Refining a minibinder against a Pedococcus polyketide cyclase family protein

The target, a Pedococcus protein of the polyketide cyclase / dehydrase and lipid transport family: MRNTGLVRDRRIDIVDETFIRARPEVVRATFDDRTWTSQVWPHLAAAVQRDRGVKGVRWAVTGQVMGEMEVWLEPFRDGVVVHHYVRGTRGPHAPRDVAIRHTLRWKKAVHALKDRLEGGAGGPSPDGAGGPSPGDAGGPSPGGAGGPSPGGAAL

The starting binder, a helical design of 85 residues: MKLNEDEKVILRSFLYRAYYGKVKKINDDEIDKFYEYIKKTYGINIDLKSMVKLINDESSEEAIKKINKISSELLELFKKFLKSR

This is the structural model for those sequences.
């Protein structure tokens, strides 16, 4: 059964969380890498709306998605929870499954980033260089730090 | 026979979800071996297409509960896989 005939058929609401055991500054720098961002978001034109420094970035996006996109970096334990949000509408010629395609492309890229940064304890850096006490770095539960979440966003 | 790249991403996503911050890395070889292990040992065939639909079910509380349940069950199987090696 197709979900057609409503404005909601064009709505996009993507929420994702991925934990990376790495310093927030190292993770944050990834999103300034135009090669990386071009490969992850090849069908979007992204303009920075707000640069929050180590906390992340919000973009206005056009292309296959029309709306806004965000990466928010939440310190947690000995690493960071990378929150990714995309909200808007499907572009006029975008595939019907653009949200699935975006999510899979994002997850592939952020898992590769996680594997790279955790495999070398933050890349080529020696392990001991970035090793604070795990218990003090993130504070309490990651779910509480995100504020109000749409359903599932706090997972 | 072998998982394609999207299927590996999906399976890894559910495992990382359950293991949140506890598993350093699950490489592609481990994912393929895990998938074969649960098929051979428990007769489990994971319906990866259905799992993609759950990830994209827009904020349904029922979908979130199913995702969490599947992730927990996969984690338990993954722990058994690691012990069996």
């Amino acid at each position: 059964m197709r979900n057609t005939g409503l404005v909601r058929d064009r709505r996009i609401d993507i929420v994702d969380e991925t934990f990376i055991r790495a310093r927030p500054e190292v993770v944050r720098a990834t999103f300034d890498d135009r090669t990386w961002t071009s490969q992850v978001w090849p069908h979007l034109a992204a303009a920075v709306q707000r640069d929050r420094g180590v906390k992340g970035v919000r973009w206005a996006v056009t292309g296959q998605v029309m709306g806004e996109m965000e990466v928010w970096l939440e310190p947690f334990r000995d690493g960071v929870v990378v929150h990714h949000y995309v909200r808007g509408t499907r572009g006029p010629h975008a595939p019907r499954d653009v949200a699935i395609r975006h999510t899979l492309r994002w997850k592939k890229a952020v898992h590769a980033l996680k594997d790279r940064l955790e495999g070398g304890a933050g890349g080529p850096s020696p392990d001991g260089a970035g090793g604070p006490s795990p218990g003090d770095a993130g504070g309490p539960s990651p779910g509480g730090a995100g504020g109000p979440s749409p359903g599932g966003a706090a997972l | 026979m072998k998982l394609n790249e999207d299927e590996k991403v999906i399976l890894r996503s559910f495992l990382y979800r359950a293991y949140y911050g506890k598993v350093k890395k699950i490489n592609d070889d481990e994912i393929d071996k895990f998938y074969e292990y649960i098929k051979k040992t428990y007769g489990i065939n994971i319906d990866l297409k259905s799992m993609v639909k759950l990830i994209n079910d827009e904020s349904s509380e029922e979908a979130i509960k199913k995702i969490n349940k599947i992730s927990s069950e996969l984690l338990e199987l993954f722990k058994k896989f690691l012990k069996s090696r």

The site combines a target helix, bearing nonpolar I100 and L104 followed by polar K107, K108, H111, K114 and D115, with neighboring beta strands. The binder's first helix lies against the target helix through D6, V9, I10, R12 and Y16, while V52 and N56 of its third helix meet target I100. In the loop after the first helix, binder Y20 reaches the strands and K25 touches target D115. All structures and binding effects here are computed, and would need confirming by experiment.

The first mutant carries I10T, S13L and I64V, and is expected to reduce affinity relative to the start. In the first helix, binder I10 originally rests on target L104 and S13 grazes target K107 and H111; I64, in the fourth helix, has no stable contact. Threonine may weaken a nonpolar contact, but the mutant cannot be placed reliably on the target, so this is only an inference.

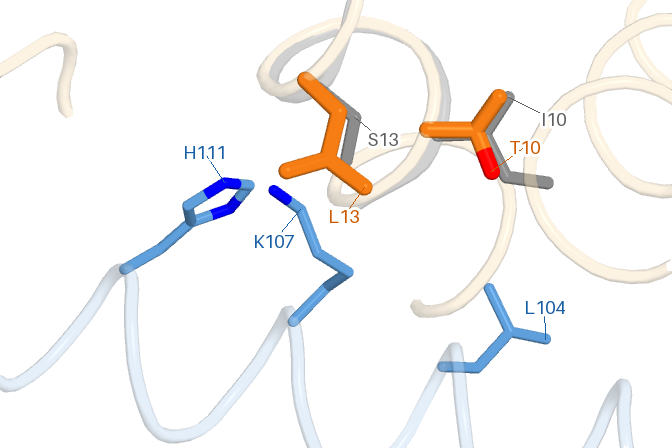
Binder S13L and I10T overlaid on the earlier pose, with old side chains gray, new ones orange, and target L104, K107 and H111 blue. Dashes in these pictures mark polar contacts in a single prediction; the text goes by what most predictions agree on, which may be fewer bonds.

Combining R17K, K25Q and N68L is also expected to reduce affinity. Of the original binder residues, only K25 in the loop touches the target consistently, at D115. Glutamine removes a positive charge beside that acid, although no dependable model of the complex shows whether this matters.

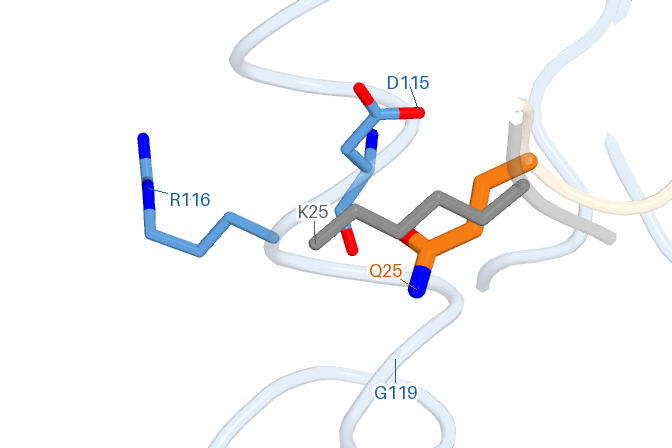
Binder K25Q overlaid on the earlier pose, near target D115, R116 and G119.

With Y16L and E58M, affinity is expected to fall. Binder Y16 lies against target H111 and K114, whereas E58, in a loop, only brushes target R11. Leucine may cover that helical surface less well than a broad aromatic ring, but the mutant's placement is uncertain.

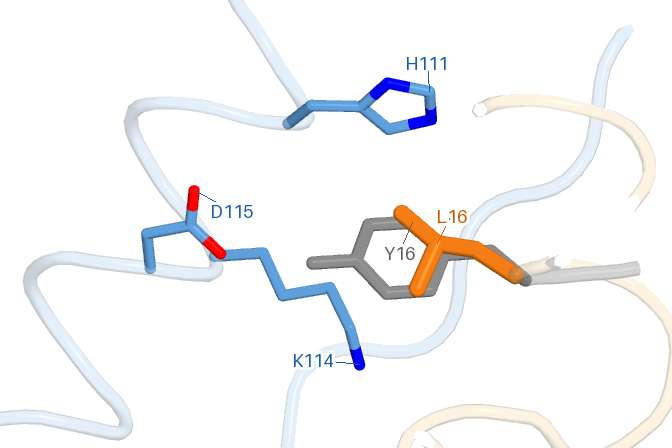
Binder Y16L with target H111, K114 and D115.

The pair R17F and K24Y is expected to reduce affinity. Both substitutions put aromatic rings at charged binder loop positions that have no lasting target contact. No convincing bound arrangement emerges, and the contacts leave the result unexplained.

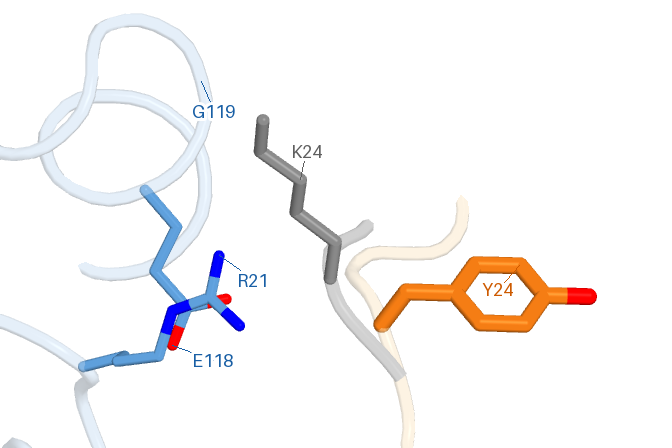
Binder K24Y overlaid on the earlier pose, near target R21, E118 and G119.

For D6E, R17H and Y20S, the prediction is again reduced affinity. Binder D6 originally touches target L104, R17 has no regular partner, and Y20 sits among target F19, F76 and V81. Serine is plausibly too small and polar for that nonpolar patch, though the mutant has no trustworthy pose to check.

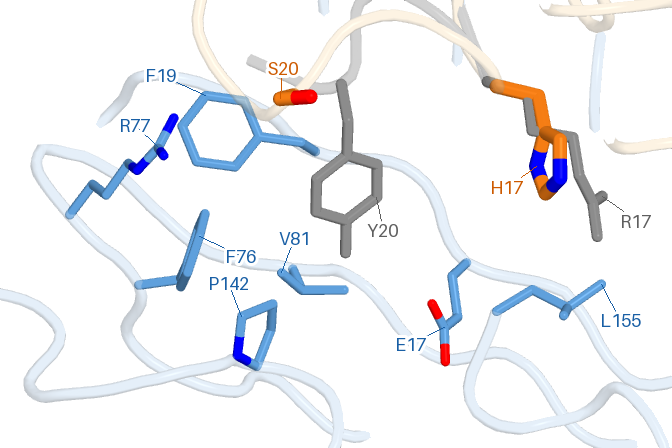
Binder Y20S and R17H overlaid on the earlier pose, near target E17, F19, F76 and V81.

Introducing D6L and E58A is expected to reduce affinity. Leucine might seem a natural partner for target L104, which binder D6 touches, and E58 has only a glancing contact to lose. Yet the mutant cannot be positioned with confidence, and the starting design remains the running best.

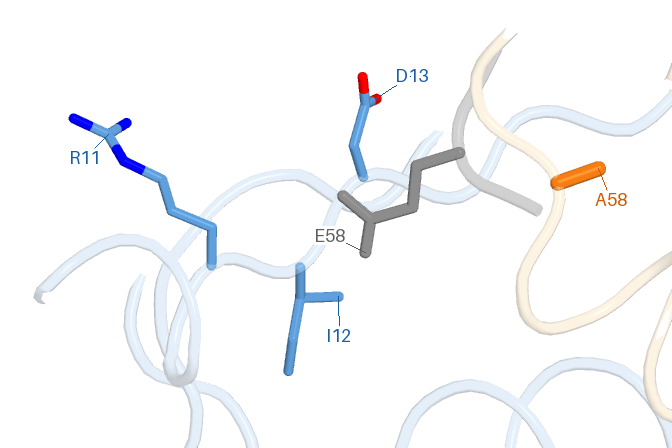
Binder E58A overlaid on the earlier pose, near target R11, I12 and D13.

The mutant with A18G and V52L is expected to enhance affinity. In the third helix, binder V52 touches only target I100, while the longer leucine spans I100 and L104. The binder shifts, and its V9 replaces I10 against target L104. Loop position 18 makes no stable contact before or after. Better nonpolar coverage is a reasonable explanation, but the substitutions are not tested separately. Both enter the running best.

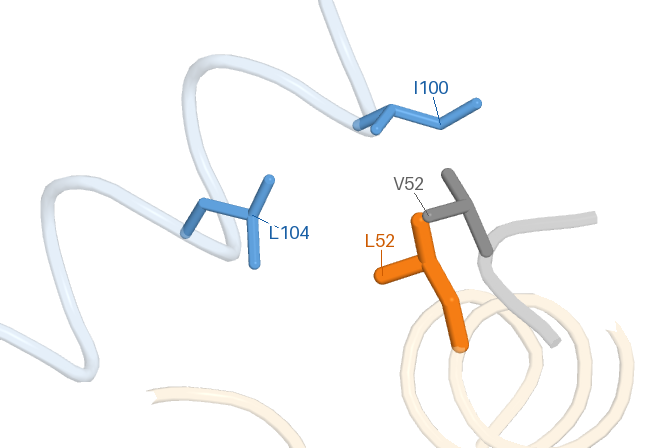
Binder V52L with target I100 and L104.

Together, V9T and K25S are expected to enhance affinity greatly. Binder T9 keeps valine's contacts with target K107 and K108 but leaves L104. Where binder K25 simply lay against target D115, serine adds a hydrogen bond to it, along with a backbone hydrogen bond to target E118. As the pose adjusts, binder D6 forms a salt bridge with target K108, and binder Y16 and G18 bond backbone to backbone with target F19 and E17. The pair seems to help the loop settle along a target strand, and both are carried forward.

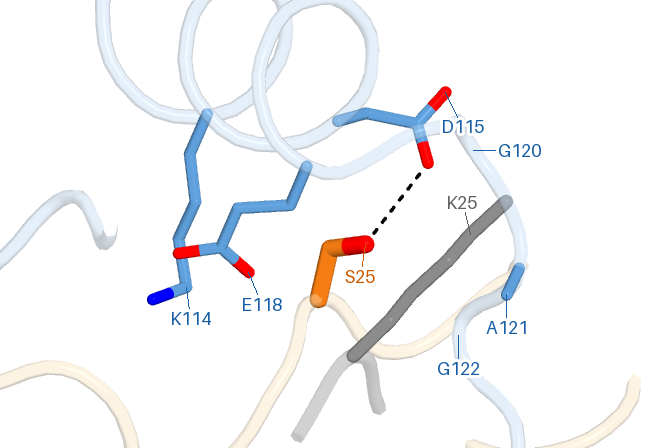
Binder K25S with target K114, D115 and E118.

Reduced affinity is expected from L75F and K79A. These fourth-helix positions have no persistent target contact in either form. Nevertheless the binder moves, losing the backbone bonds of Y16 and G18 and a hydrogen bond from its Y19 to target E74. The effect is presumably indirect, perhaps through the packing of the binder's own helices.

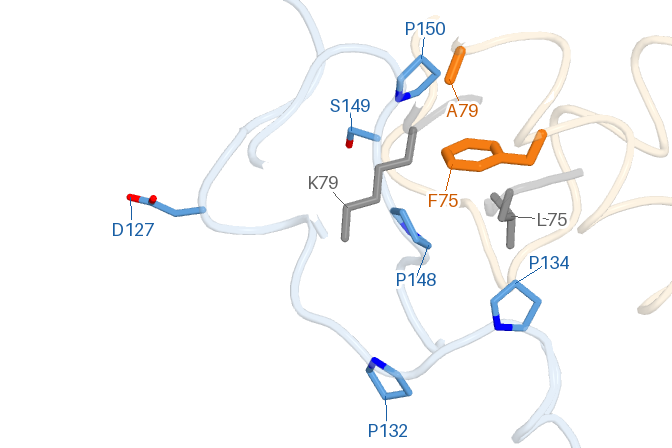
Binder L75F and K79A with target D127, P132, P134 and P148.

The combination N4D, G18A and S25K is expected to reduce affinity sharply. Binder position 4 stays out of the interface. Alanine at 18 loses the backbone bond to target E17, and lysine at 25 touches target D115 without serine's hydrogen bonds. Binder Y16 also loses its backbone bond, and Y19 comes off target E74 and F76. Restoring these starting residues appears to undo the loop's fit.

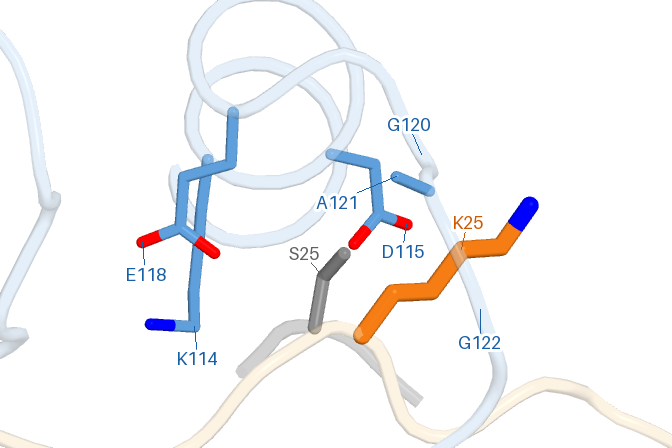
Binder S25K with target K114, D115 and E118.

With G18F and K24T, a large reduction in affinity is expected. Binder position 24 only skims the target as either residue, while F18 loses glycine's bond to target E17. Binder Y16 trades its backbone bond with target F19 for a hydrogen bond to target D115, and binder Y19 leaves target E74. A bulky side chain may prevent the close approach that glycine allows.

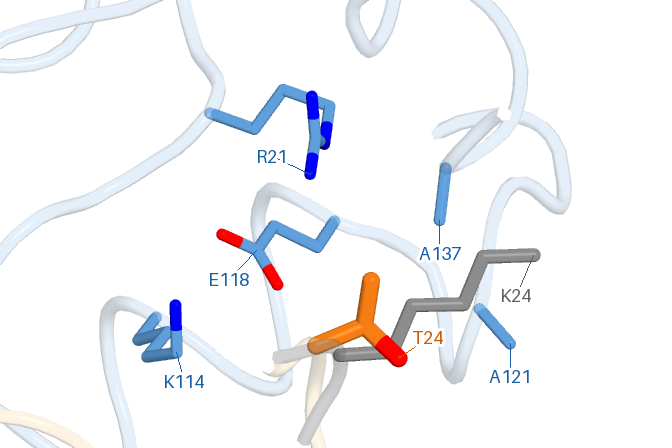
Binder K24T near target R21, K114 and E118, with the old binder overlaid on the new pose.

The mutant bearing G18T, I26N and S72I is likewise expected to reduce affinity greatly. Binder I26 in the loop and S72 in the fourth helix have no regular target partners, whereas G18 bonds to target E17. No reliable complex is obtained, but the result fits a loop that needs the backbone freedom of glycine.

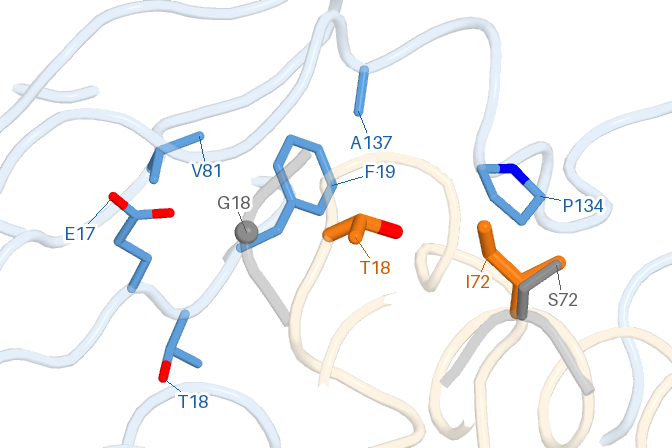
Binder G18T and S72I overlaid on the earlier pose, with target E17, T18, F19 and V81.

Pairing S25N with I26F is expected to reduce affinity substantially. Binder N25 still touches target D115 but lacks serine's hydrogen bonds, and F26 hardly reaches that residue. The binder's bonds to target E17, F19 and E74 also disappear. Since asparagine is polar too, serine's short reach may be what suits this position.

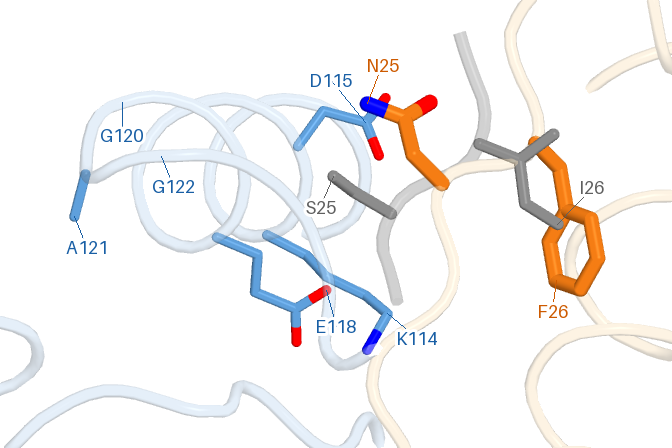
Binder S25N and I26F with target K114, D115 and E118.

For E30Q and E58I, expected affinity drops steeply. Binder position 30, in the second helix, has no stable contact either way. Isoleucine at 58 keeps glutamate's contact with target V15 and removes a negative charge near target D16, which looks favorable locally. However, the pose changes and the bonds to target E17, F19 and E74 are lost, for reasons the local contacts do not reveal.

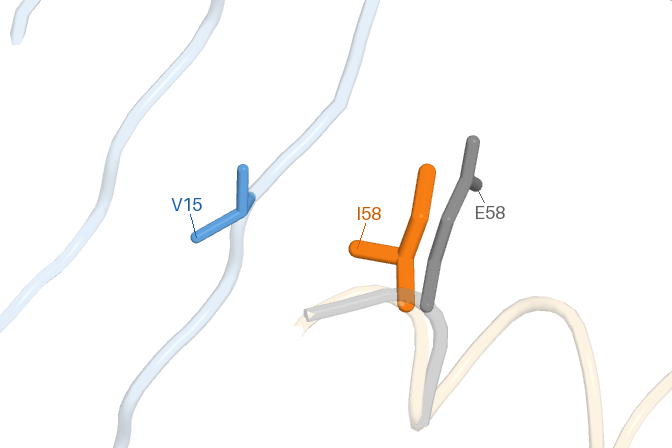
Binder E58I beside target V15, with the old binder overlaid on the new pose.

The substitutions Y20I, D57E and E58M are together expected to enhance affinity. Binder Y20 no longer has a lasting target contact, and isoleucine makes none; neither does either acid at 57 in the third helix. Binder M58 stays on target V15 and removes the like charge near D16. This time the pose holds, and binder Y19 gains a hydrogen bond to target H83. Flexible methionine may relieve repulsion without disturbing the fit, although its earlier appearance with Y16L shows that it guarantees nothing. All three join the running best.

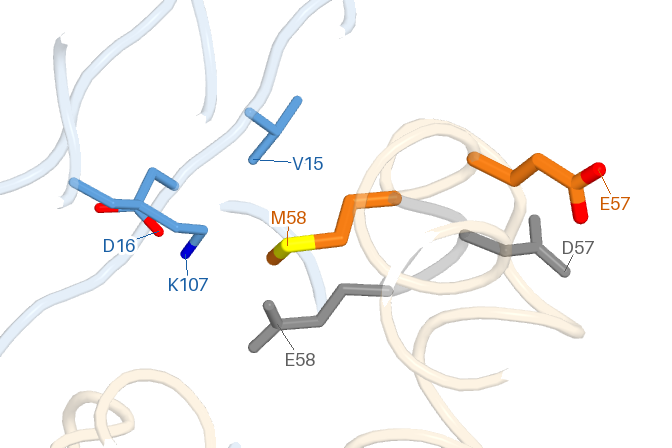
Binder E58M and D57E with target V15, D16 and K107.

Adding N27Q and N68L is expected to reduce affinity. Neither original binder residue engages the target. In the loop, Q27 now brushes target G120 and A121, while L68 in the fourth helix remains unengaged. The binder shifts and its G18 loses the bond to target E17, which may account for the decline.

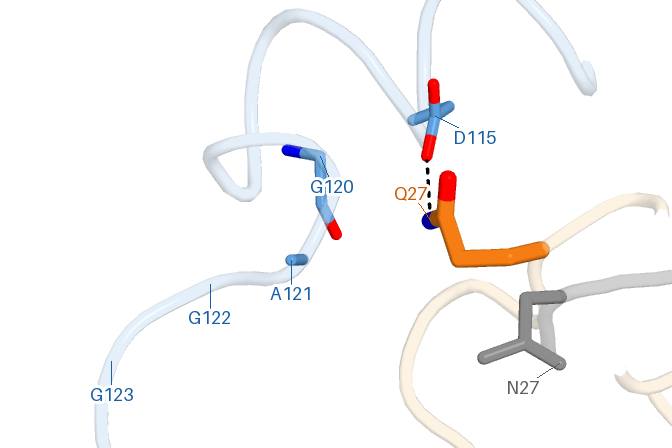
Binder N27Q with target D115, G120 and A121.

When L52K and E76R are introduced, affinity is expected to fall sharply. Binder K52 retains leucine's contact with target I100 but loses L104, and position 76 in the fourth helix stays uninvolved. The loop also loosens, with binder G18 losing its bond to target E17 and binder K22 leaving target F19. A charged side chain probably suits the nonpolar patch at I100 and L104 poorly.

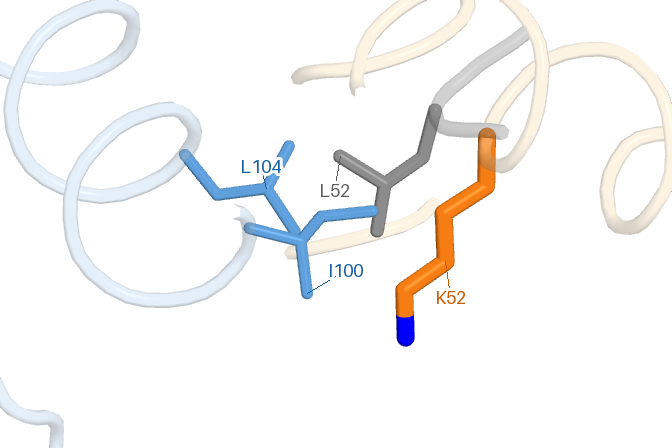
Binder L52K with target I100 and L104.

The mutant with S13Q and K24N is expected to reduce affinity greatly. Binder Q13 touches target K107 as serine did, and N24 turns a marginal contact with target R21 into a hydrogen bond. Meanwhile the pose shifts and the bonds to target E17, F19 and E74 vanish. A new peripheral bond apparently cannot compensate for losing the strand contacts.

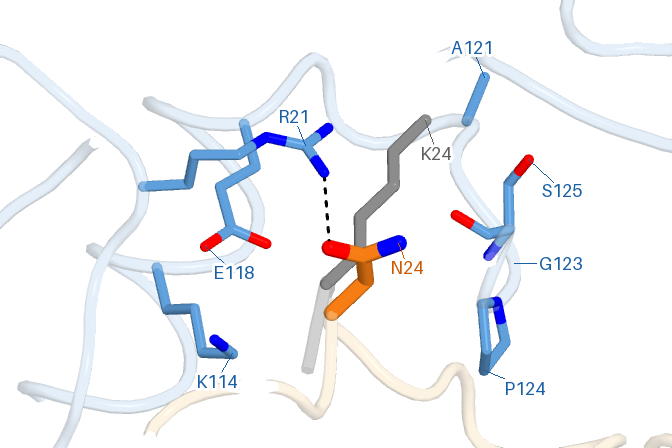
Binder K24N with target R21, K114 and E118.

Combining R17N, S60I and I67M is expected to enhance affinity. Binder N17 gives up arginine's salt bridge with target E17. In the fourth helix, however, previously unengaged positions join the interface: binder I60 nestles against target D13, V15, Y85 and R87, and binder M67 meets target V15. In the shifted pose, binder I10 regains target L104 and binder S13 hydrogen bonds to target K107, although the backbone bond between binder S25 and target E118 is lost. Broader packing on the strands plausibly outweighs the losses, and all three substitutions are kept.

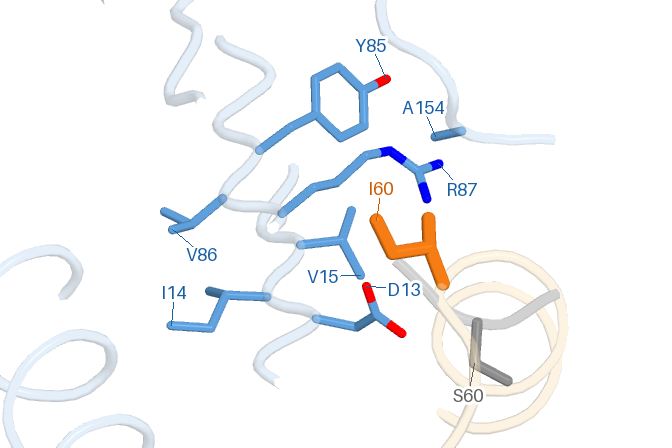
Binder S60I near target D13, V15, Y85 and R87, with the old binder overlaid on the new pose.

This mutant is the best design overall and is expected to bind far more strongly than the start. It carries V9T, R17N, A18G, Y20I, K25S, V52L, D57E, E58M, S60I and I67M.

The final sequence: MKLNEDEKTILRSFLYNGYIGKVKSINDDEIDKFYEYIKKTYGINIDLKSMLKLINEMSIEEAIKKMNKISSELLELFKKFLKSR

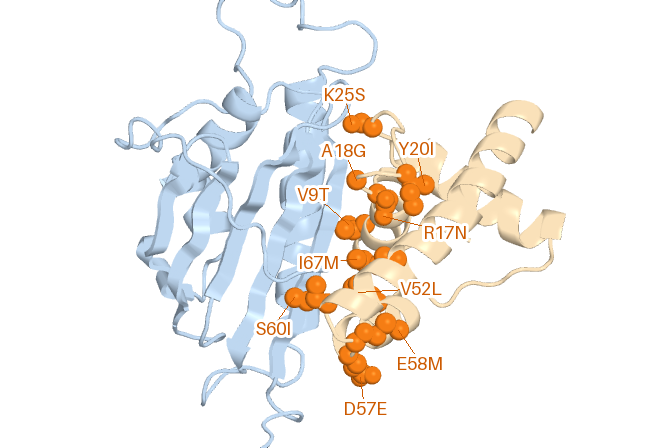
The final complex, with the target pale blue, the binder pale orange, and side chains that differ from the start as orange spheres.

The predictions favor a binder that holds the target's helix and strands at once, although each preference is inferred from substitutions made in groups. Along the helix, they favor nonpolar binder residues, L52 against target I100 and L104 and I10 beside L104. The charged stretch suits small polar partners: binder D6 for target K108, T9 and S13 for target K107, and S25 for target D115. The aromatic ring of binder Y16 covers target H111 and K114.

On the strands, the favored design pairs the backbones of binder Y16 and G18 with target F19 and E17. Binder Y19 supplies a ring for target F76 and V81 and hydrogen bonds to target E74 and H83, while binder K22 forms a salt bridge with D78 in a target loop. Nonpolar binder I60, I64 and M67 gather around target V15.

The predictions disfavor mutants that replace glycine at binder position 18, enlarge serine at 25, or put lysine at 52. Above all, they caution against disturbing the backbone pairing with the target strand, which can be lost even through substitutions that make no steady contact themselves.